User: The target is an anti-sigma regulatory factor from Actinomycetes: MTPATPPADLFAHPALLYDGDQEYVDGTAPFVREGLAAGHPVAVAVPVRRLGLLRSALGADADHVRWIDMTQAGRNPGRIIPSVLRAFADAHPGRRVRIVGEPIWDGRTSEEYPACVQHEALINAAFGGRDVTILCPYDARALSEGVIADAHATHPVVIRAGRAGVSHAYDPDGVLARYNEALRHPPGAAAVRFDAEFLPAARDFAVDEARERGMGPARLQDLNLVVAELTTNSVVHGGGSGTLRIWAEDDRIVCEVQDEGRLSDPMAGRRPVRPDQIGGRGLFLVHFVSDLVRVHTGRSGTTVRSYLART

The starting design is a 73-residue minibinder: MKEEIQEKLGKADEELRKLLKNKSFSELIEFLEENYDFTIEDLIEQYEIWKEGSKPDQKPYDFLIEFFIEVFR

The predicted pose of the binder on its target:
Amino acid sequence: MTPATPPADLFAHPALLYDGDQEYVDGTAPFVREGLAAGHPVAVAVPVRRLGLLRSALGADADHVRWIDMTQAGRNPGRIIPSVLRAFADAHPGRRVRIVGEPIWDGRTSEEYPACVQHEALINAAFGGRDVTILCPYDARALSEGVIADAHATHPVVIRAGRAGVSHAYDPDGVLARYNEALRHPPGAAAVRFDAEFLPAARDFAVDEARERGMGPARLQDLNLVVAELTTNSVVHGGGSGTLRIWAEDDRIVCEVQDEGRLSDPMAGRRPVRPDQIGGRGLFLVHFVSDLVRVHTGRSGTTVRSYLART
Amino acid sequence: MKEEIQEKLGKADEELRKLLKNKSFSELIEFLEENYDFTIEDLIEQYEIWKEGSKPDQKPYDFLIEFFIEVFR
């Protein structure tokens, strides 16, 4: 006999594969309107062009939606779960919440994409047992076949042309492993070794190198914070020492810390911080101030790489 | 009372900086959360405001010292 009541897993994470503006509206607007009519809190966190499109389609109903520009709030995919998705859901305890979340658009670079797809793979772990539905649009016209295949691997349900189907390719753990890519640094990276005694000097080294490469004053504060957290993490949790590297890529300064430790928790730094929590704030802060964070971890060590726009 | 506290903190400021120079920003935030009714989100919000007006020779540690002084007011 089946149970009289279904399991209490109320979390749903469907992907919406859309082709053009009309399919986007047809797939997202009813989801929003149904939520508003049912008294559910609704947020829409999508790229700015899609915000405009959906806001216009909703008319007066738009006044009841929380609108978030994902190109800003989710520039670093590693902050999306704690600072966008969980922040909205946790502000409405005991209520069913609906979110439209589009963290992957055709402007994502190959450098950014691994962090984006890992974010999608981690959402189910972040929301297990929560009464939340996150509808994730994917532009089937503009996004590559590989990105669309990954959408099938990170979403248990896929919606195309108004029809929902179970994804037989669903494998979020496989996605996490596949995108745990080794991170190679350029030959011209400035580098120092550090240990506990070198921590202040490591921060000064990074700031000096970034300033020389044109980083602005406010961003130098962010870099100082990133270096402090990452190098302290290596000293405390990563075997007591590590290597700090600084270089420039395009419009960004890249800060990388490598040590011999392991980062075993794929959600590290991606959870809301509770006031009574012991530890766990360092990577959260790094994700918060960075424009992108990339991580590789394995038996040979851990590399955490932060990307910061110069201004 | 506030003036007395500020004088003690100012006089101890150099020693406090020496004692805490190896601690990360998050470890100092954790201390504040344990001993006062603040959240990391509140502190980050204040940090974001502070950094836009910070001087080139200031560091995130200076934000925390300024915040400590305000807490003891």

Where does it sit?

Model: It lies across target helices, where hydrophobic Leu225, Phe284, Leu285 and Phe288 are bordered by polar Gln221, Asp222, Asn224, Glu229 and Arg281. All structures and binding effects discussed here are computed predictions, not experimental observations.

User: What do I29A, E48K and P60V do?

Model: Predicted binding is greatly reduced. Originally, binder Ile29 grazes target Leu285, Glu48 lies near like-charged Asp222, and Pro60 rests against Gln221 and Asn224. The variant cannot be placed reliably, leaving the cause unclear. The starting design stays.

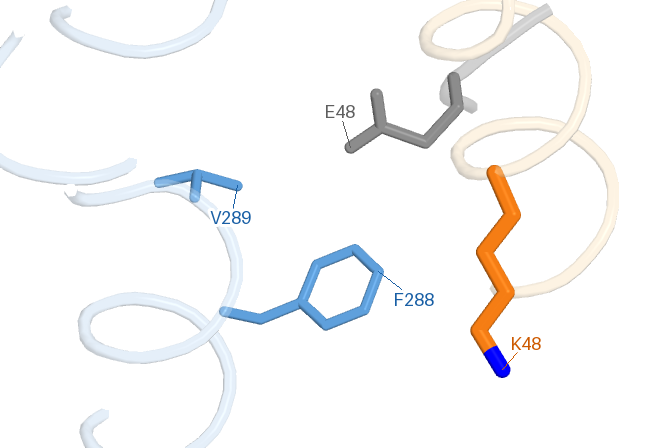
E48K is shown by target Phe288 and Val289, with the old side chain gray, the new orange and target residues blue. These views use one predicted model apiece and draw its polar contacts as dashes; the description keeps to bonds found in a majority of the models.

User: What about F25L, E30D, Y47W and E48M?

Model: Predicted binding is essentially unchanged, so none is kept. Binder Asp30 preserves the salt bridge to target Arg281, and Trp47 still hydrogen-bonds to Asp222. Binder Met48 trades an acidic neighbour for packing against target Phe288, while Leu25 loses a backbone hydrogen bond to Glu229. Gains and losses may cancel.

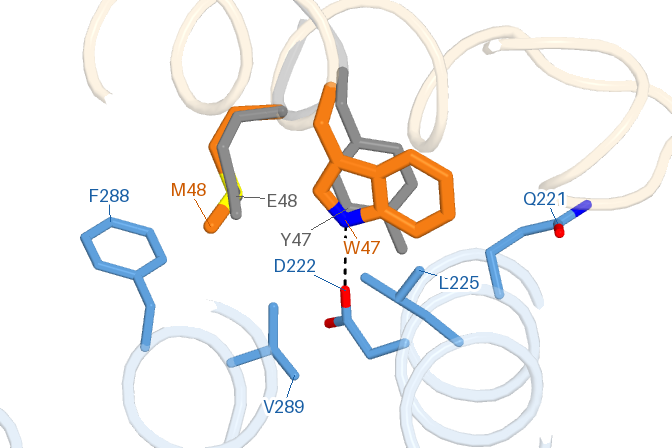
Y47W and E48M appear with target Gln221, Asp222, Leu225 and Phe288.

User: And F25Y, I40L and I65V?

Model: This variant is predicted to bind better and becomes the running best. In binder helix 2, Tyr25 keeps an aromatic ring against target Leu225, reaches Ala228 and adds a hydrogen bond to Asn224. Binder Leu40 loses some packing and Val65 makes no stable contact, so tyrosine's hydroxyl is a plausible contributor, though not isolated here.

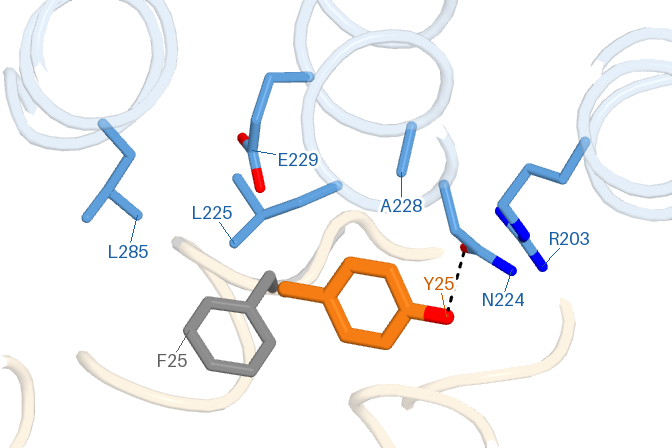
F25Y is shown among target Asn224, Leu225, Ala228 and Glu229.

User: How do K11N, N22R and S54L fare?

Model: They are predicted to be very harmful and are dropped. Binder Lys11 has no stable contact and Asn22 only skims the target, but loop residue Ser54 hydrogen-bonds to target Gln221. Leucine's side chain cannot do that, although no dependable complex emerges to show the consequence.

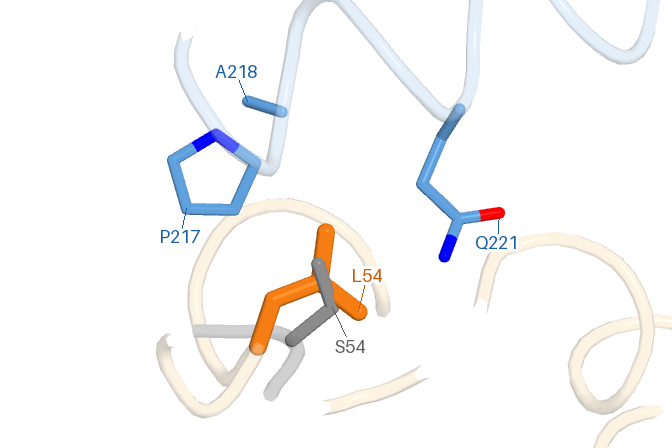
S54L appears beside target Pro217, Ala218 and Gln221.

User: What follows from Y25K, E27I, E33R and I44L?

Model: A far poorer predicted binder, with no trustworthy placement. Binder Lys25 would bring charge to the ring's site on target Leu225, and Arg33 would face Arg281 where glutamate forms a salt bridge. Either could hurt, as could reshaping binder Ile44 against target Leu285 and Phe288.

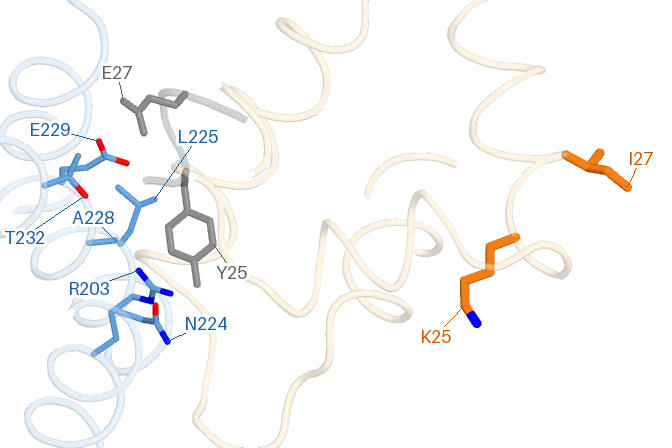
Y25K and E27I are overlaid on the earlier pose near target Asn224, Leu225 and Thr232.

User: And Y25F, E30D and S54L?

Model: These are expected to reduce affinity. Binder Phe25 loses the hydrogen bond to target Asn224 and its packing, Asp30 retains only the Arg281 salt bridge, and Leu54 touches Gln221 without hydrogen-bonding. The lost polar contacts may add up.

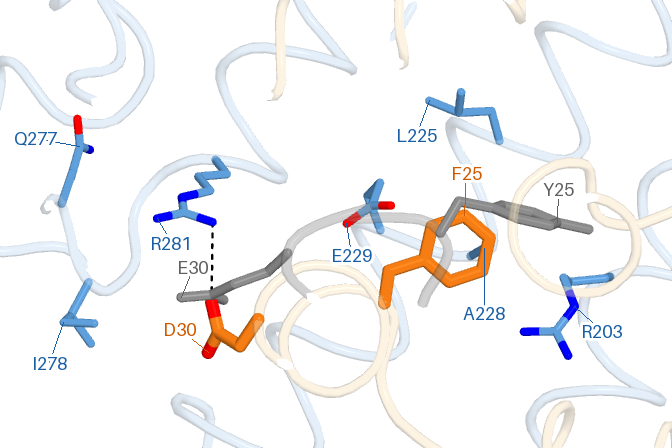
Y25F and E30D are shown with target Leu225, Glu229 and Arg281.

User: What happens with L20Y, L40E and E48L?

Model: Predicted binding falls sharply, and the binder's position becomes uncertain. Leu40, in binder helix 3, covers target Val273 and Phe284. A carboxylate probably suits that greasy surface badly, though the other substitutions may contribute.

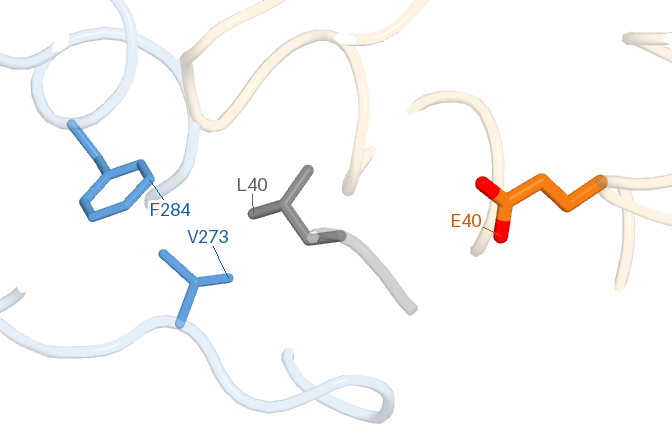
L40E is overlaid on the earlier pose beside target Val273 and Phe284.

User: How about E52I, Q58L and K59T?

Model: The design is predicted to bind worse, and it docks differently. The binder loop loses Lys59's salt bridge to target Asp204 and Gln58's backbone hydrogen bond to Gln221. None of the new residues finds a lasting contact in exchange.

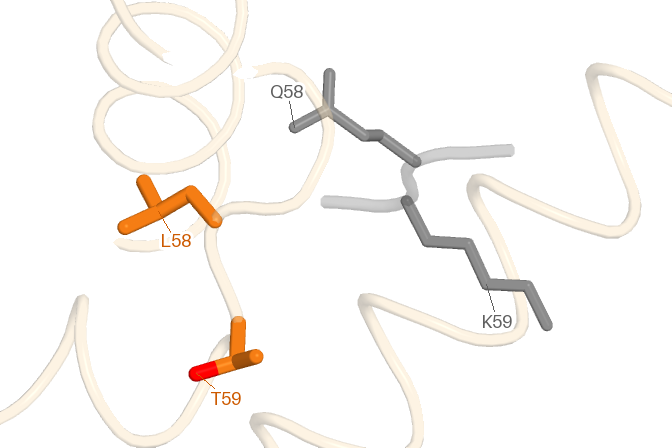
K59T and Q58L are shown with the old binder superposed on the new pose and no target residue near enough to draw.

User: And S24R, E33Q and W50Y?

Model: Expected affinity is much reduced. Binder Ser24 fits against target Glu229 and Thr232, where arginine may be too bulky, and neutral Gln33 cannot form a salt bridge with Arg281. Binder Trp50's packing against target Gln221 could also change. Without a credible complex, these remain inferences.

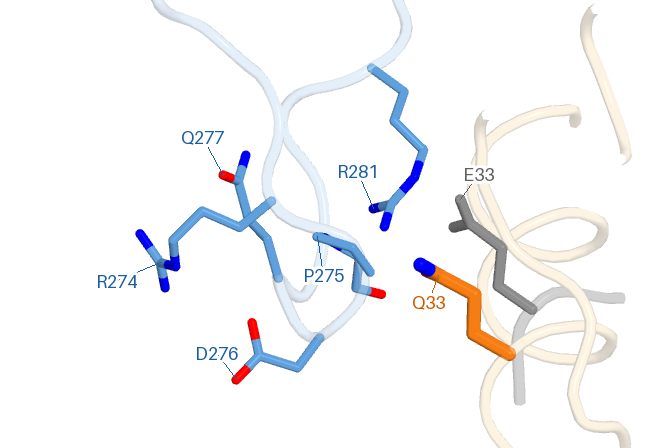
E33Q is overlaid on the earlier pose near target Gln277 and Arg281.

User: What do L20S, K23R and S24A give?

Model: A much poorer predicted binder, in another orientation. Binder Ala24 lacks the hydroxyl that bonds to target Glu229 and now lies against Asp222 and Val289. Binder Arg23 pairs with target Asp291 but approaches positive Arg75 and Arg219, perhaps offsetting that attraction.

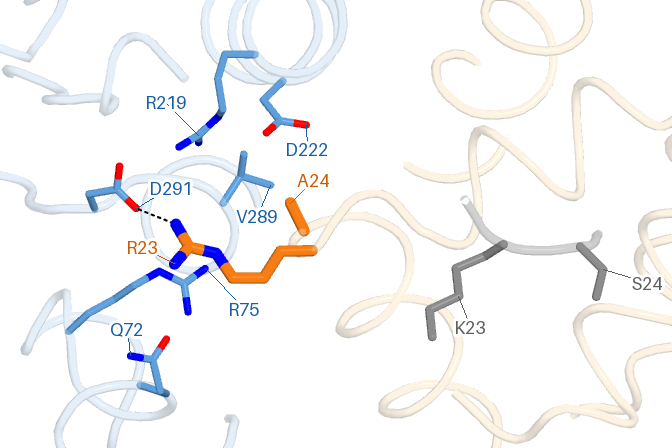
S24A and K23R appear near target Asp222, Val289 and Asp291, with the old binder superposed on the new pose.

User: What about K23M, E30D, L43F and E48K?

Model: Predicted binding is improved, making this the running best. In binder helix 3, the larger Phe43 reaches target Leu225, which Leu43 does not, and Lys48 removes a negative charge near Asp222. Binder Asp30 keeps the bridge to target Arg281, while Met23 stays peripheral. Fuller packing and less repulsion may both help.

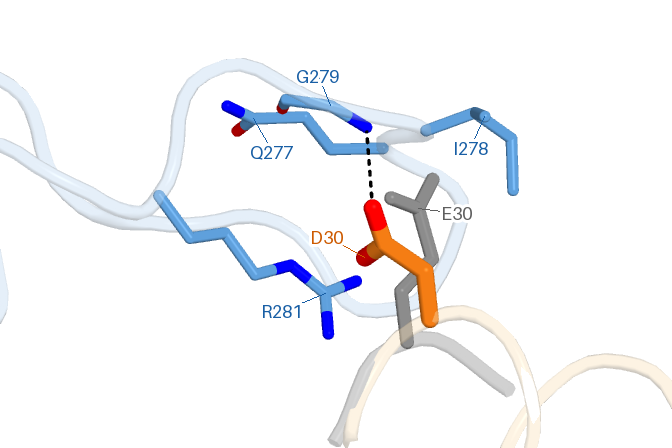
E30D is shown with target Ile278, Gly279 and Arg281.

User: And N22E, Y25I, K51N and P60L?

Model: This step is predicted to be strongly harmful and yields no reliable arrangement. It removes binder Tyr25's hydroxyl from target Asn224, Lys51's charge from Asp222, and Pro60's rigid ring from beside Gln221. Any of these losses could matter.

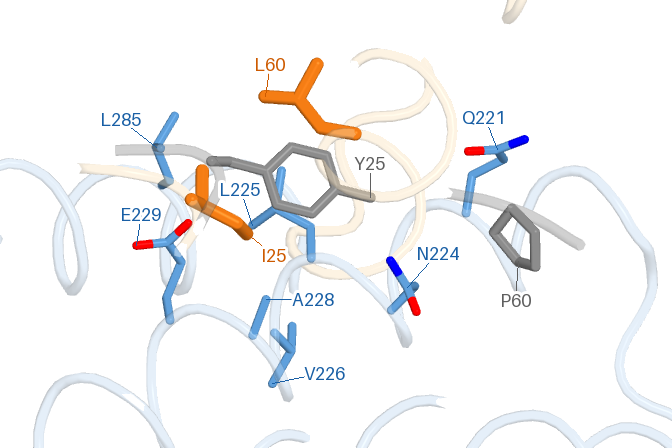
Y25I and P60L are overlaid on the earlier pose by target Gln221, Asn224 and Leu225.

User: How do E14D, Y25L and P60V compare?

Model: The variant is predicted to bind far worse than the running best, again without a settled position. Binder Glu14 has no stable target contact, so suspicion falls on Leu25, whose side chain cannot hydrogen-bond to target Asn224, and on losing proline from binder helix 4.

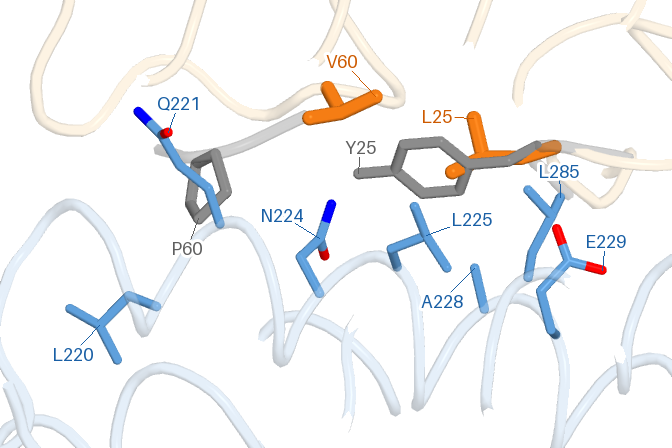
Y25L and P60V appear with target Gln221, Asn224 and Leu225.

User: What of S24K, K51H and D57N?

Model: They are expected to reduce affinity greatly. Binder His51 offers target Asp222 a hydrogen bond in place of a salt bridge, plausibly a weaker match for an acid. Binder Tyr47 also loses its bond to that residue's backbone. Lys24 still touches target Thr232, and binder position 57 has little contact either way.

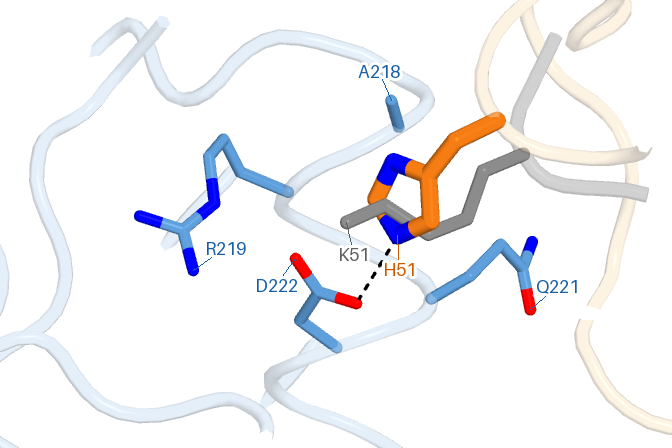
K51H is shown beside target Ala218, Arg219 and Asp222.

User: And N22R, L40I and K59D?

Model: Together they are predicted to be helpful, and this becomes the running best. Restored binder Ile40, branched closer to the backbone, exchanges target Phe284 for Arg281 and Leu285, while binder Ile44 picks up Phe284. Binder Arg22 now leans on target Pro200, and Asp59 only brushes Gln221. Closer packing may explain the gain.

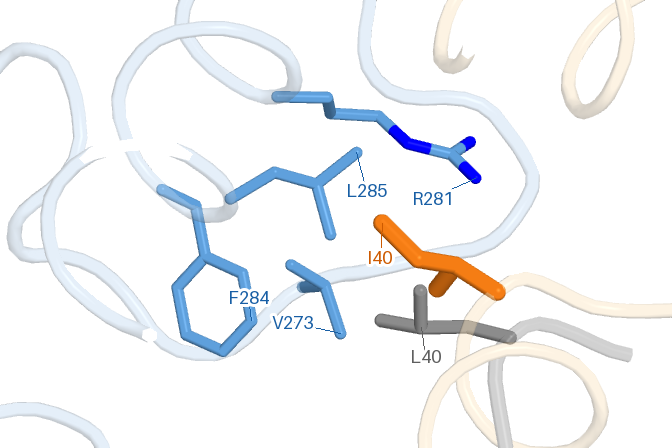
L40I appears among target Val273, Arg281, Phe284 and Leu285.

User: What do E7K, Y25F and P60V do?

Model: Predicted binding is greatly reduced. Binder Phe25 keeps its packing but loses the hydrogen bond to target Asn224, and Tyr47 slips off Leu225 and Phe288. Binder Val60 actually gains contacts and Lys7 makes no stable ones, so the interface only partly explains the drop.

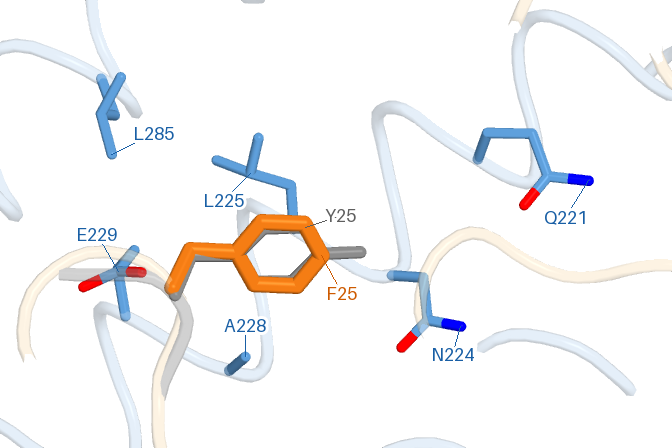
Y25F is shown with target Asn224, Leu225 and Ala228.

User: And Y25F, P60V and R73K?

Model: This is a poorer predicted binder. The bond to target Asn224 disappears again, along with binder Ser24's bond to Glu229 and Phe43's contact with Leu225. Binder position 73 stays off the interface. The pattern suggests that tyrosine's hydroxyl matters, but its effect cannot be separated from P60V.

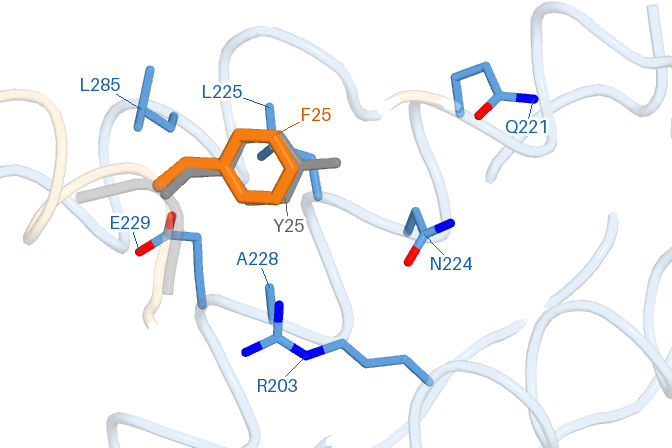
Y25F appears near target Arg203, Asn224 and Glu229.

User: Which design comes out best overall?

Model: The one carrying N22R, K23M, F25Y, E30D, L43F, E48K, K59D and I65V. It has a confidently modelled interface and is predicted to bind far better than the start: MKEEIQEKLGKADEELRKLLKRMSYSELIDFLEENYDFTIEDFIEQYKIWKEGSKPDQDPYDFLVEFFIEVFR

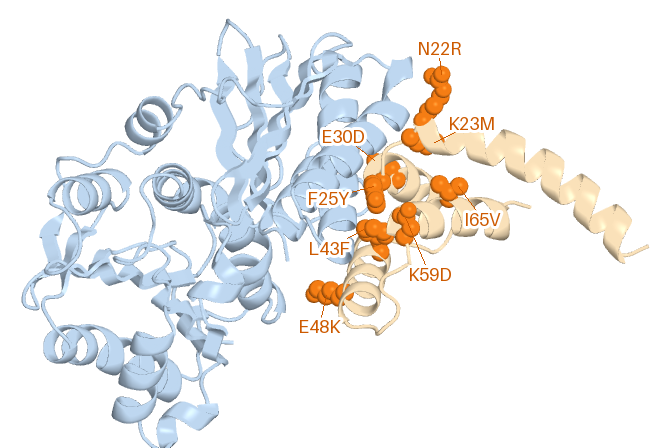
The whole complex shows the target in pale blue and the binder in pale orange, with side chains that differ from the start as orange spheres.

User: So what does this target want from a binder?

Model: The predictions favor hydrophobic packing edged by matched polar partners, although every substitution is judged in company. Binder Ile40, Phe43 and Ile44 cover target Val273, Leu225, Phe284, Leu285 and Phe288. Binder Tyr25 and Tyr47 combine aromatic packing with hydrogen bonds to target Asn224 and Asp222, respectively.

Around that core, they favor small hydroxyl side chains at binder positions 24 and 26 for target Glu229, acids at 30 and 33 for Arg281, and lysine at 51 for Asp222. They argue against charge at binder positions 25 or 40, bulky basic residues at 24, and replacing Tyr25, Glu33, Lys51, Ser54 or Pro60.